The surface this antibody covers on the Leptospira DUF736 domain-containing protein is a set of strands and their neighbouring loops. The strands mix aromatic and aliphatic side chains with charged ones, while the loops are polar, one of them rich in acids.

Target sequence: MSKLGYMSAEKTDKNGKRFFDLEINLPFCVKMKFFVTENGQKHSPDGKHSSPDFYVYYATNRVGAIWKKISKNSQEFLSAEIVAPSFPDGKLKFALFLNKEDQDTYNVIVSTQRERGDEVTEEVPY

Starting antibody Fv: VH: QVQLVQSGAEVKKPGASVKVSCKASGYTFTSYKIHWVRQAPGQGLEWVGWINPLKGSTFYAQKFRGRVTMTRDTSISTAYMELSRLRSDDTAVYYCARMLSGPGVRAFDYWGRGTLVTVSS VL: QAVLTQPPSVSGAPGQRVTISCTGSSSGNLRKKLVHWYQQLPGTAPKLLIYGDKKRPSGVPDRFSGSKSGTSASLAITGLQAEDEADYYCQSSELVTHRSVFGGGTQLTVL

Here is the predicted structure of the unmutated complex.
Amino acid sequence: MSKLGYMSAEKTDKNGKRFFDLEINLPFCVKMKFFVTENGQKHSPDGKHSSPDFYVYYATNRVGAIWKKISKNSQEFLSAEIVAPSFPDGKLKFALFLNKEDQDTYNVIVSTQRERGDEVTEEVPY
Amino acid sequence: QVQLVQSGAEVKKPGASVKVSCKASGYTFTSYKIHWVRQAPGQGLEWVGWINPLKGSTFYAQKFRGRVTMTRDTSISTAYMELSRLRSDDTAVYYCARMLSGPGVRAFDYWGRGTLVTVSS
Amino acid sequence: QAVLTQPPSVSGAPGQRVTISCTGSSSGNLRKKLVHWYQQLPGTAPKLLIYGDKKRPSGVPDRFSGSKSGTSASLAITGLQAEDEADYYCQSSELVTHRSVFGGGTQLTVL
Repeated sequence: MSKLGYMSAEKTDKNGKRFFDLEINLPFCVKMKFFVTENGQKHSPDGKHSSPDFYVYYATNRVGAIWKKISKNSQEFLSAEIVAPSFPDGKLKFALFLNKEDQDTYNVIVSTQRERGDEVTEEVPY
Repeated sequence: QVQLVQSGAEVKKPGASVKVSCKASGYTFTSYKIHWVRQAPGQGLEWVGWINPLKGSTFYAQKFRGRVTMTRDTSISTAYMELSRLRSDDTAVYYCARMLSGPGVRAFDYWGRGTLVTVSS
Repeated sequence: QAVLTQPPSVSGAPGQRVTISCTGSSSGNLRKKLVHWYQQLPGTAPKLLIYGDKKRPSGVPDRFSGSKSGTSASLAITGLQAEDEADYYCQSSELVTHRSVFGGGTQLTVL
């Protein structure tokens, strides 16, 4: 499994709006840059628990989503997907894990389907 | 042996500032975030914010944003919390705590003994 | 805004079992978060008692146990002893911001 990008620590723009930078560096592709915002409506009275915890934007367009997950080994991580027409189901799926060295940023981890015999339908990578 | 040793009690007047220190020993200081948690007399625990000693990044609870500043000095393994424009409801014991981060945890495994800050006229 | 709700007090006789609940609000749903527990003896700093929902640090007796189901976490204390009289707090952290939230605390009285 390869680190193919990162997500920044939380940033604040000049208007006080909070966001994250997300960078994805796939082989043979130009570096893709996105920003991420929290879904403020997830926990409102009208929100659904299955809705994303964060949304991914390219410029003004929503192109993906991120969900908080807990693995079977009680590990917290983020599961994410973005629109990618050339990928299975039109989506690039990846995980975000805290960078152990800086404790602030997240590594983008893309798993392959080549891990045999134990393919899992969960979005949990690895 | 991990220890977090905090500075002594402080008495301050409204409008003043206080700076509390937290000296770490027994571990690699820059590998763990230091969180600050306060407890007013007879009340529960209230999270104030954290500092990552590695590069000095911080995150503050909304209630304290604009009044709290967290810093560190890695040469002496010490974290600091400064709270300005003190009011009487800032009277509390201020704890520093180390956050154990990694697979399966984001918990405070070691705490300082606390620093009582009393704000009175 | 995330909120963790605990009963303000519980009591039990020596040797009995007590449980302390910790419930998240809709914005603080505990299903996707790990819950940690702290014991605070009178006049002392909090001490980590249970982490990762159910794991015990070295030195914590096995009569302390944690569990989580849905939006609620629970701390159980069996074989209740006088020295267990303390305040107990649950806590969780946001995964991305690492913001921490404590429950309001539960005062355990040993009768």

Binder residues carry H: for the heavy chain or L: for the light, and target residues have no prefix. Numbering is sequential along each chain. Every structure here, and every judgement of whether a mutation strengthens, weakens or preserves binding, is computed rather than measured.

## Candidate 1

Problem: H:L54R, good idea or bad idea for binding?

Solution: Neither, really. Predicted binding holds steady. In CDR-H2, H:L54 rests against D102 of the acidic loop. Arginine keeps that contact and reaches E101, hydrogen bonding to its backbone. The added contacts bring no clear benefit, so the starting design remains the running best.

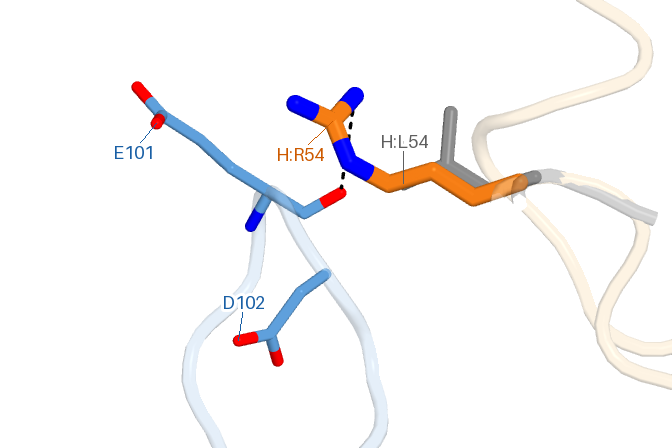
H:L54R beside E101 and D102, with the old side chain gray, the new one orange and target residues blue. Here and below, any dashes link polar atoms that lie close in one sampled model; a bond that most other predictions lack is treated as absent in the text.

## Candidate 2

Problem: Determine whether the variant with H:G102Q, H:P103S and L:L34N retains, exceeds or falls short of the binding of the running best.

Solution: It exceeds it in the prediction and becomes the running best. In CDR-H3, position H:102 makes no lasting contact either way, and H:S103 grazes Q75 and E76 where proline grazed Q75. In CDR-L1, L:N34 trades leucine's packing against I70, S74 and E76 for a hydrogen bond to the S74 backbone, keeping its own backbone bond to E76.

Elsewhere, L:V96 gains a backbone hydrogen bond to Y106, while L:K32 loses both its bond to H49 and its closeness to the like-charged K42. No single mutation can take the credit.

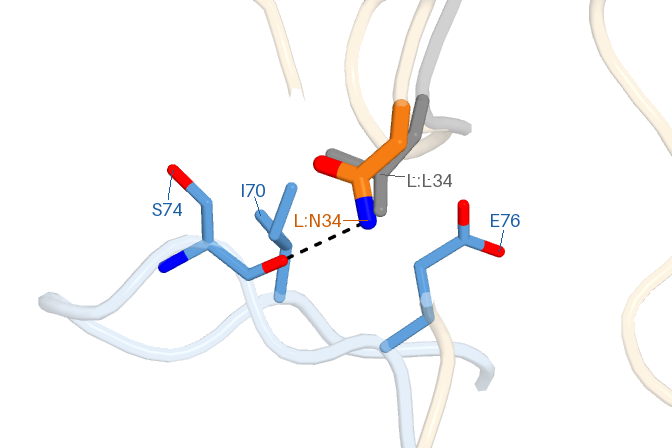
L:L34N with I70, S74 and E76.

## Candidate 3

Problem: What are H:N52S, H:L54N and L:R31V likely to do to binding?

Solution: Likely diminish it greatly, so the running best stands. Beforehand, H:N52 hydrogen bonds to D104 and the D102 backbone, H:L54 lies against D102, and L:R31 in CDR-L1 brushes I70. The mutant cannot be placed reliably on the target, so its contacts are unknown. A disrupted hold on the acidic loop is one plausible cause.

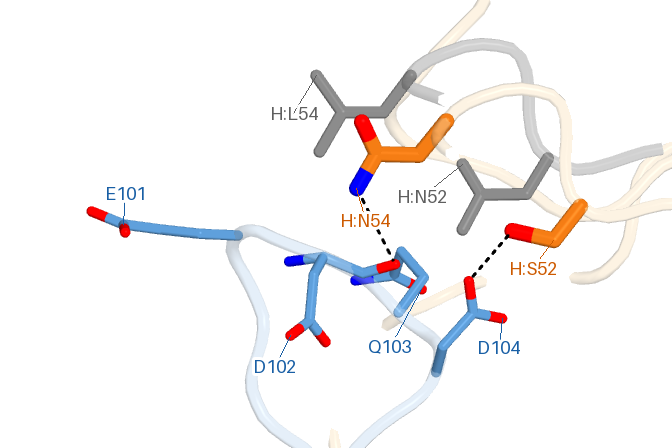
H:N52S and H:L54N with E101, D102, Q103 and D104.

## Candidate 4

Problem: Verdict on H:V105T?

Solution: Neutral for predicted binding. This CDR-H3 valine only skims S74, and the similarly sized but polar threonine makes no persistent contact. There seems little to lose here, and the running best is unchanged.

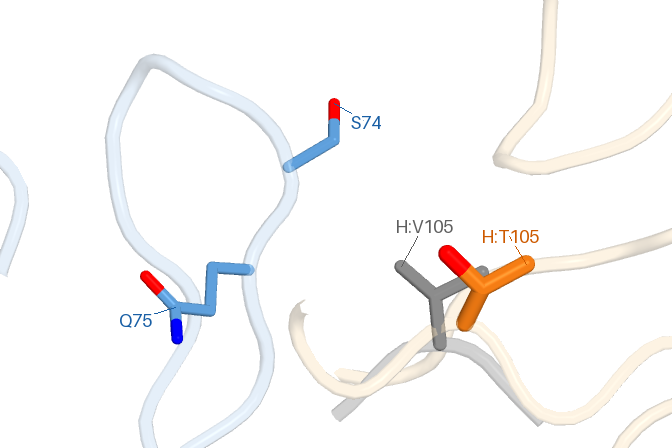
H:V105T near S74 and Q75.

## Candidate 5

Problem: Does L:R31D help or hurt?

Solution: Neither, as modelled. Arginine's faint contact with I70 gives way to a hydrogen bond from aspartate to H49. Tolerance of a charge reversal suggests that charge matters little at this position. Arginine stays.

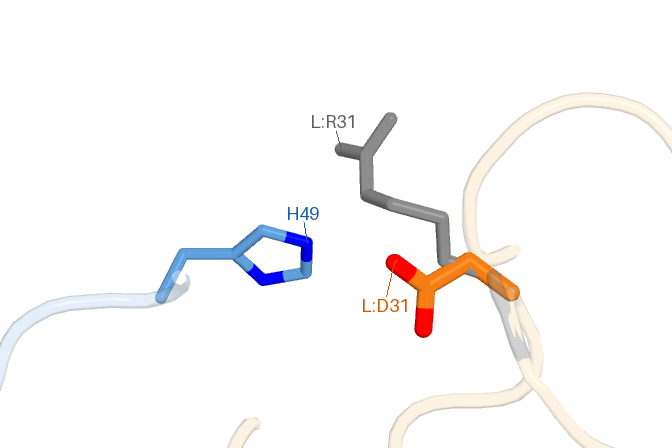
L:R31D with H49.

## Candidate 6

Problem: H:S101M, L:E94R and L:L95Y together, good idea or bad idea?

Solution: Bad idea; predicted binding drops sharply, and none is kept. In CDR-L3, L:E94R exchanges a salt bridge with K68 for one with E38. L:Y95 keeps leucine's contacts with E76, F77, L78 and Y106 and extends to K68 and K69. In CDR-H3, H:M101 only grazes L98 and Q103, as serine did.

Even added contacts from H:T30 and H:K33 to Q103 do not rescue the design. Replacing K68's acidic partner with a positive charge is a reasonable suspect, though it is not isolated here.

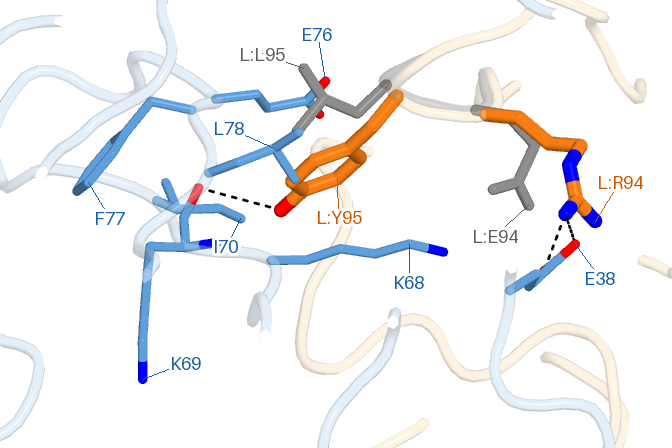
L:L95Y and L:E94R with E38, K68, K69, E76, F77 and L78.

## Candidate 7

Problem: Determine whether L:N34L retains, exceeds or falls short of the running best's binding.

Solution: It is predicted to exceed it, and is carried forward. The restored leucine gives up the hydrogen bond to S74 and again nestles against I70, S74 and E76, with the backbone bond to E76 intact. H:R106 also gains packing against E76. This patch appears to prefer nonpolar coverage, which implies that candidate 2 owed its gain to one or both heavy-chain mutations.

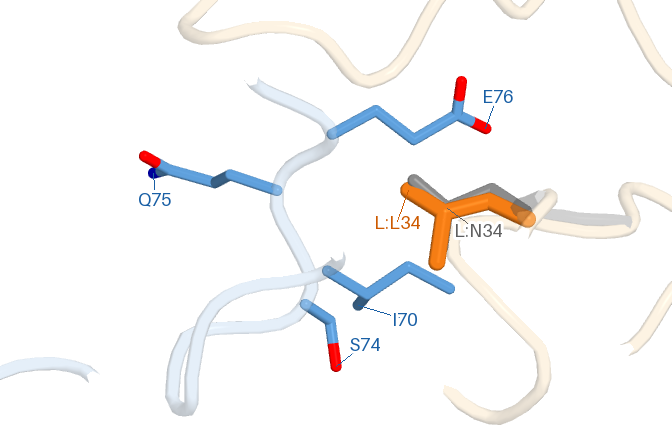
L:N34L with I70, S74, Q75 and E76.

## Candidate 8

Problem: What's H:R106L likely to do to binding?

Solution: Likely enhance it, making this the running best. The CDR-H3 arginine lies against E76 and forms a salt bridge with it, whereas leucine hardly reaches it. Meanwhile L:K32 gains a salt bridge with D53. The benefit may come from that new pair, or from no longer stripping water from arginine's charge, a cost that salt bridges do not always repay.

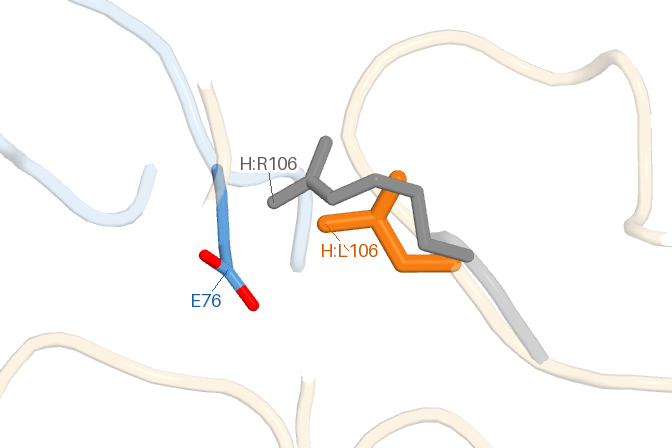
H:R106L with E76.

## Candidate 9

Problem: Verdict on H:G104N, L:R31Q and L:L34W?

Solution: Strongly detrimental to predicted binding, so all are discarded. H:G104 in CDR-H3 pairs backbone to backbone with E76; asparagine still bonds to that backbone, but the main-chain pairing is gone. L:R31, which in the running best touches and hydrogen bonds to H49, becomes a glutamine that merely brushes I70. L:W34 contacts Q75 but loses I70. Tryptophan's bulk or the loss of glycine's flexibility may spoil the fit, but the effects cannot be separated.

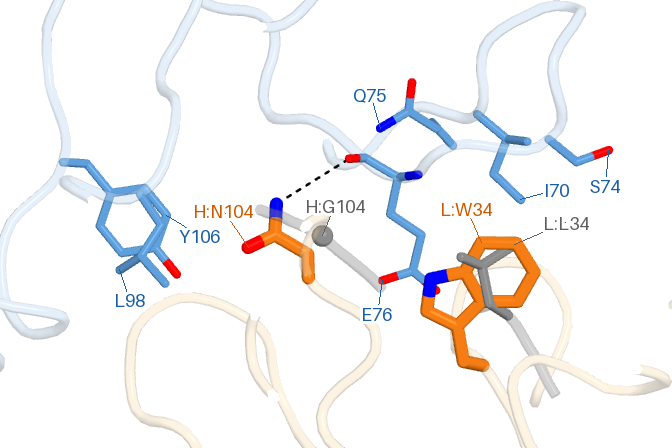
L:L34W and H:G104N with I70, S74, Q75, E76, L98 and Y106.

## Candidate 10

Problem: Does H:L106F help or hurt?

Solution: Neither, by prediction, so leucine stays. Phenylalanine lies against E76 and L98, where leucine only skimmed E76. Hydrogen bonds appear from H:S101 to Q103 and from L:H98 to Y106, but L:V96 loses its backbone bond to Y106. The gains and the loss may cancel.

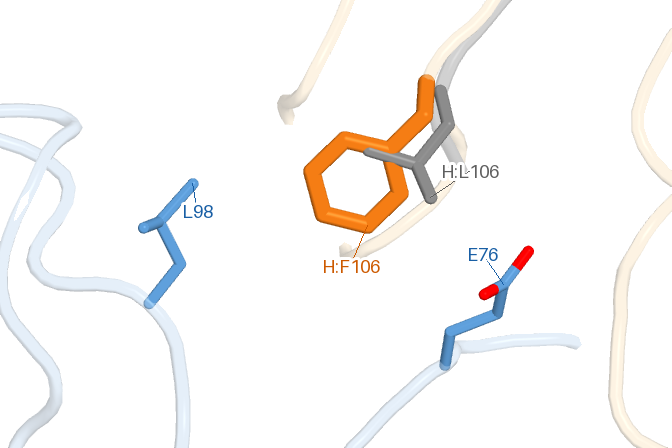
H:L106F with E76 and L98.

## Candidate 11

Problem: L:V96F, good idea or bad idea for binding?

Solution: Bad idea; computed binding drops. This CDR-L3 valine sits among the aromatic F20, F54 and Y106. Phenylalanine adds M7 and L78 to those contacts but loses the backbone hydrogen bond to Y106, and L:E94 switches its salt bridge from K68 to R18. The larger ring probably nudges the loop out of position. Valine is kept.

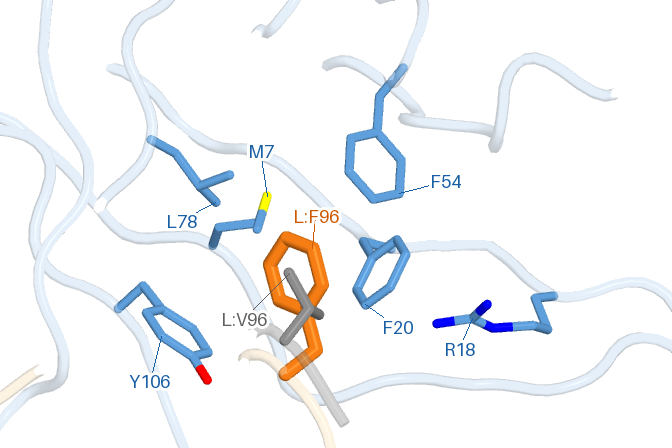
L:V96F with M7, R18, F20, F54, L78 and Y106.

## Candidate 12

Problem: Determine whether L:L34K retains, exceeds or falls short of the running best's binding.

Solution: It falls far short in the prediction and is dropped. Leucine's packing on I70, S74 and E76 and its backbone bond to E76 dwindle to a slight touch of S74. The antibody shifts, losing the backbone bonds from H:G104 to E76 and from L:L95 to Y106, along with L:K32's contact with K68. Although E76 offers an opposite charge, lysine forms no salt bridge with it. Leucine's nonpolar fit seems to help seat the surrounding loops.

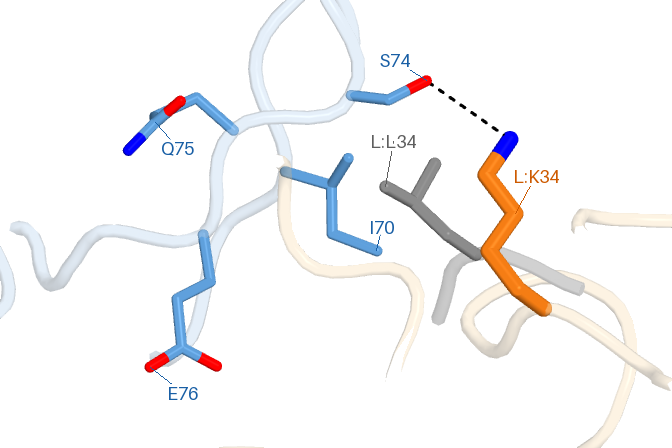
L:L34K with I70, S74, Q75 and E76.

## Candidate 13

Problem: What's L:E94M likely to do to binding?

Solution: Likely diminish it. Glutamate's salt bridge with K68 is replaced by a glancing contact from uncharged methionine. Because this mutation comes alone, it suggests that the charge pair is valuable, in keeping with candidates 6 and 11. Glutamate remains.

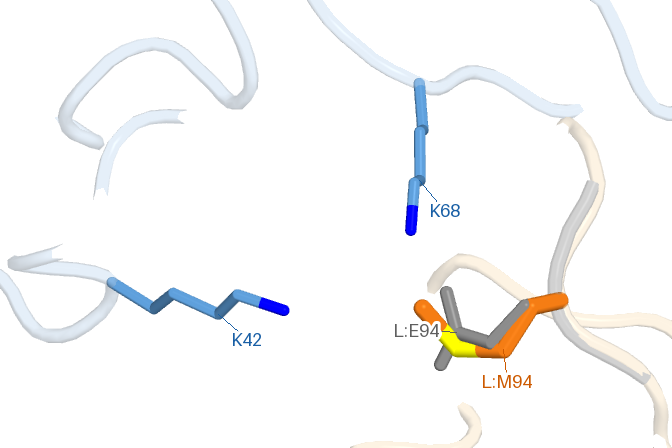
L:E94M with K42 and K68.

## Candidate 14

Problem: Verdict on L:L34I, L:E94L and L:V96L?

Solution: Highly detrimental to modelled binding, and none is adopted. L:I34 keeps leucine's contacts and adds Q75. L:L94 loses the K68 salt bridge and finds no stable partner. L:L96 reaches M7 and L78 but forfeits the backbone bond to Y106. New hydrogen bonds from H:S101 to Q103 and from L:H98 to Y106 do not compensate. The CDR-L3 losses echo candidates 11 and 13 and probably contribute, while isoleucine's own effect is unknown.

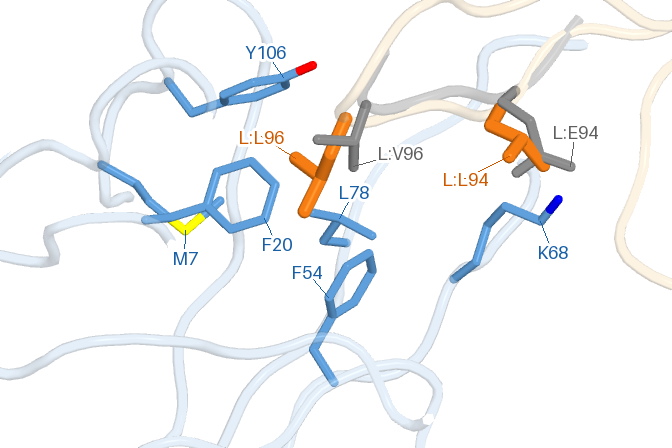
L:V96L and L:E94L with M7, F20, F54, K68, L78 and Y106.

## What this target wants

The overall best is candidate 8, which carries H:G102Q, H:P103S and H:R106L and is predicted to bind far better than the start.

Final sequence: VH: QVQLVQSGAEVKKPGASVKVSCKASGYTFTSYKIHWVRQAPGQGLEWVGWINPLKGSTFYAQKFRGRVTMTRDTSISTAYMELSRLRSDDTAVYYCARMLSQSGVLAFDYWGRGTLVTVSS VL: QAVLTQPPSVSGAPGQRVTISCTGSSSGNLRKKLVHWYQQLPGTAPKLLIYGDKKRPSGVPDRFSGSKSGTSASLAITGLQAEDEADYYCQSSELVTHRSVFGGGTQLTVL

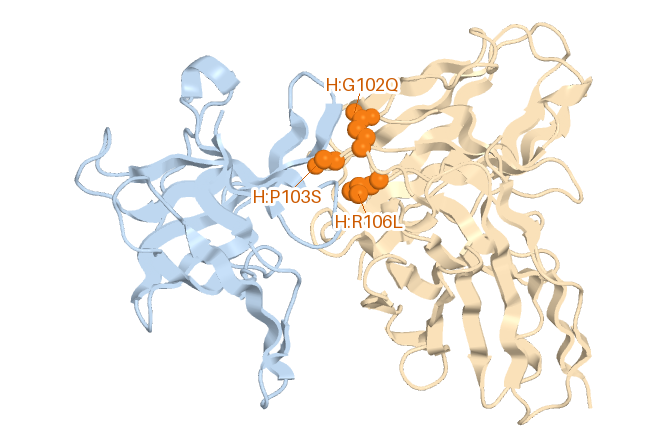
The final complex, with the target pale blue, the binder pale orange and side chains that differ from the start as orange spheres.

Along the strands, the predictions favor leucine at L:34 against I70, S74 and E76, an acid at L:94 facing K68, and a compact valine at L:96 among F20, F54 and Y106. At H:106, leucine is favored over arginine, and phenylalanine does about as well as leucine. One or both of H:Q102 and H:S103 also appear useful.

The best model has backbone hydrogen bonds from L:L34 and H:G104 to E76, and from L:L95 and L:V96 to Y106. It holds D104 of the acidic loop through the positive H:K33 and the polar H:N52 and H:S57, though none of those three is tested alone. H:54, H:105 and L:31 each tolerate the one substitution tried singly.

The predictions disfavor lysine or asparagine at L:34, removing the acid at L:94, and extra bulk at L:96. Added contacts tend not to improve predicted binding when they cost the K68 salt bridge or the backbone hydrogen bonds.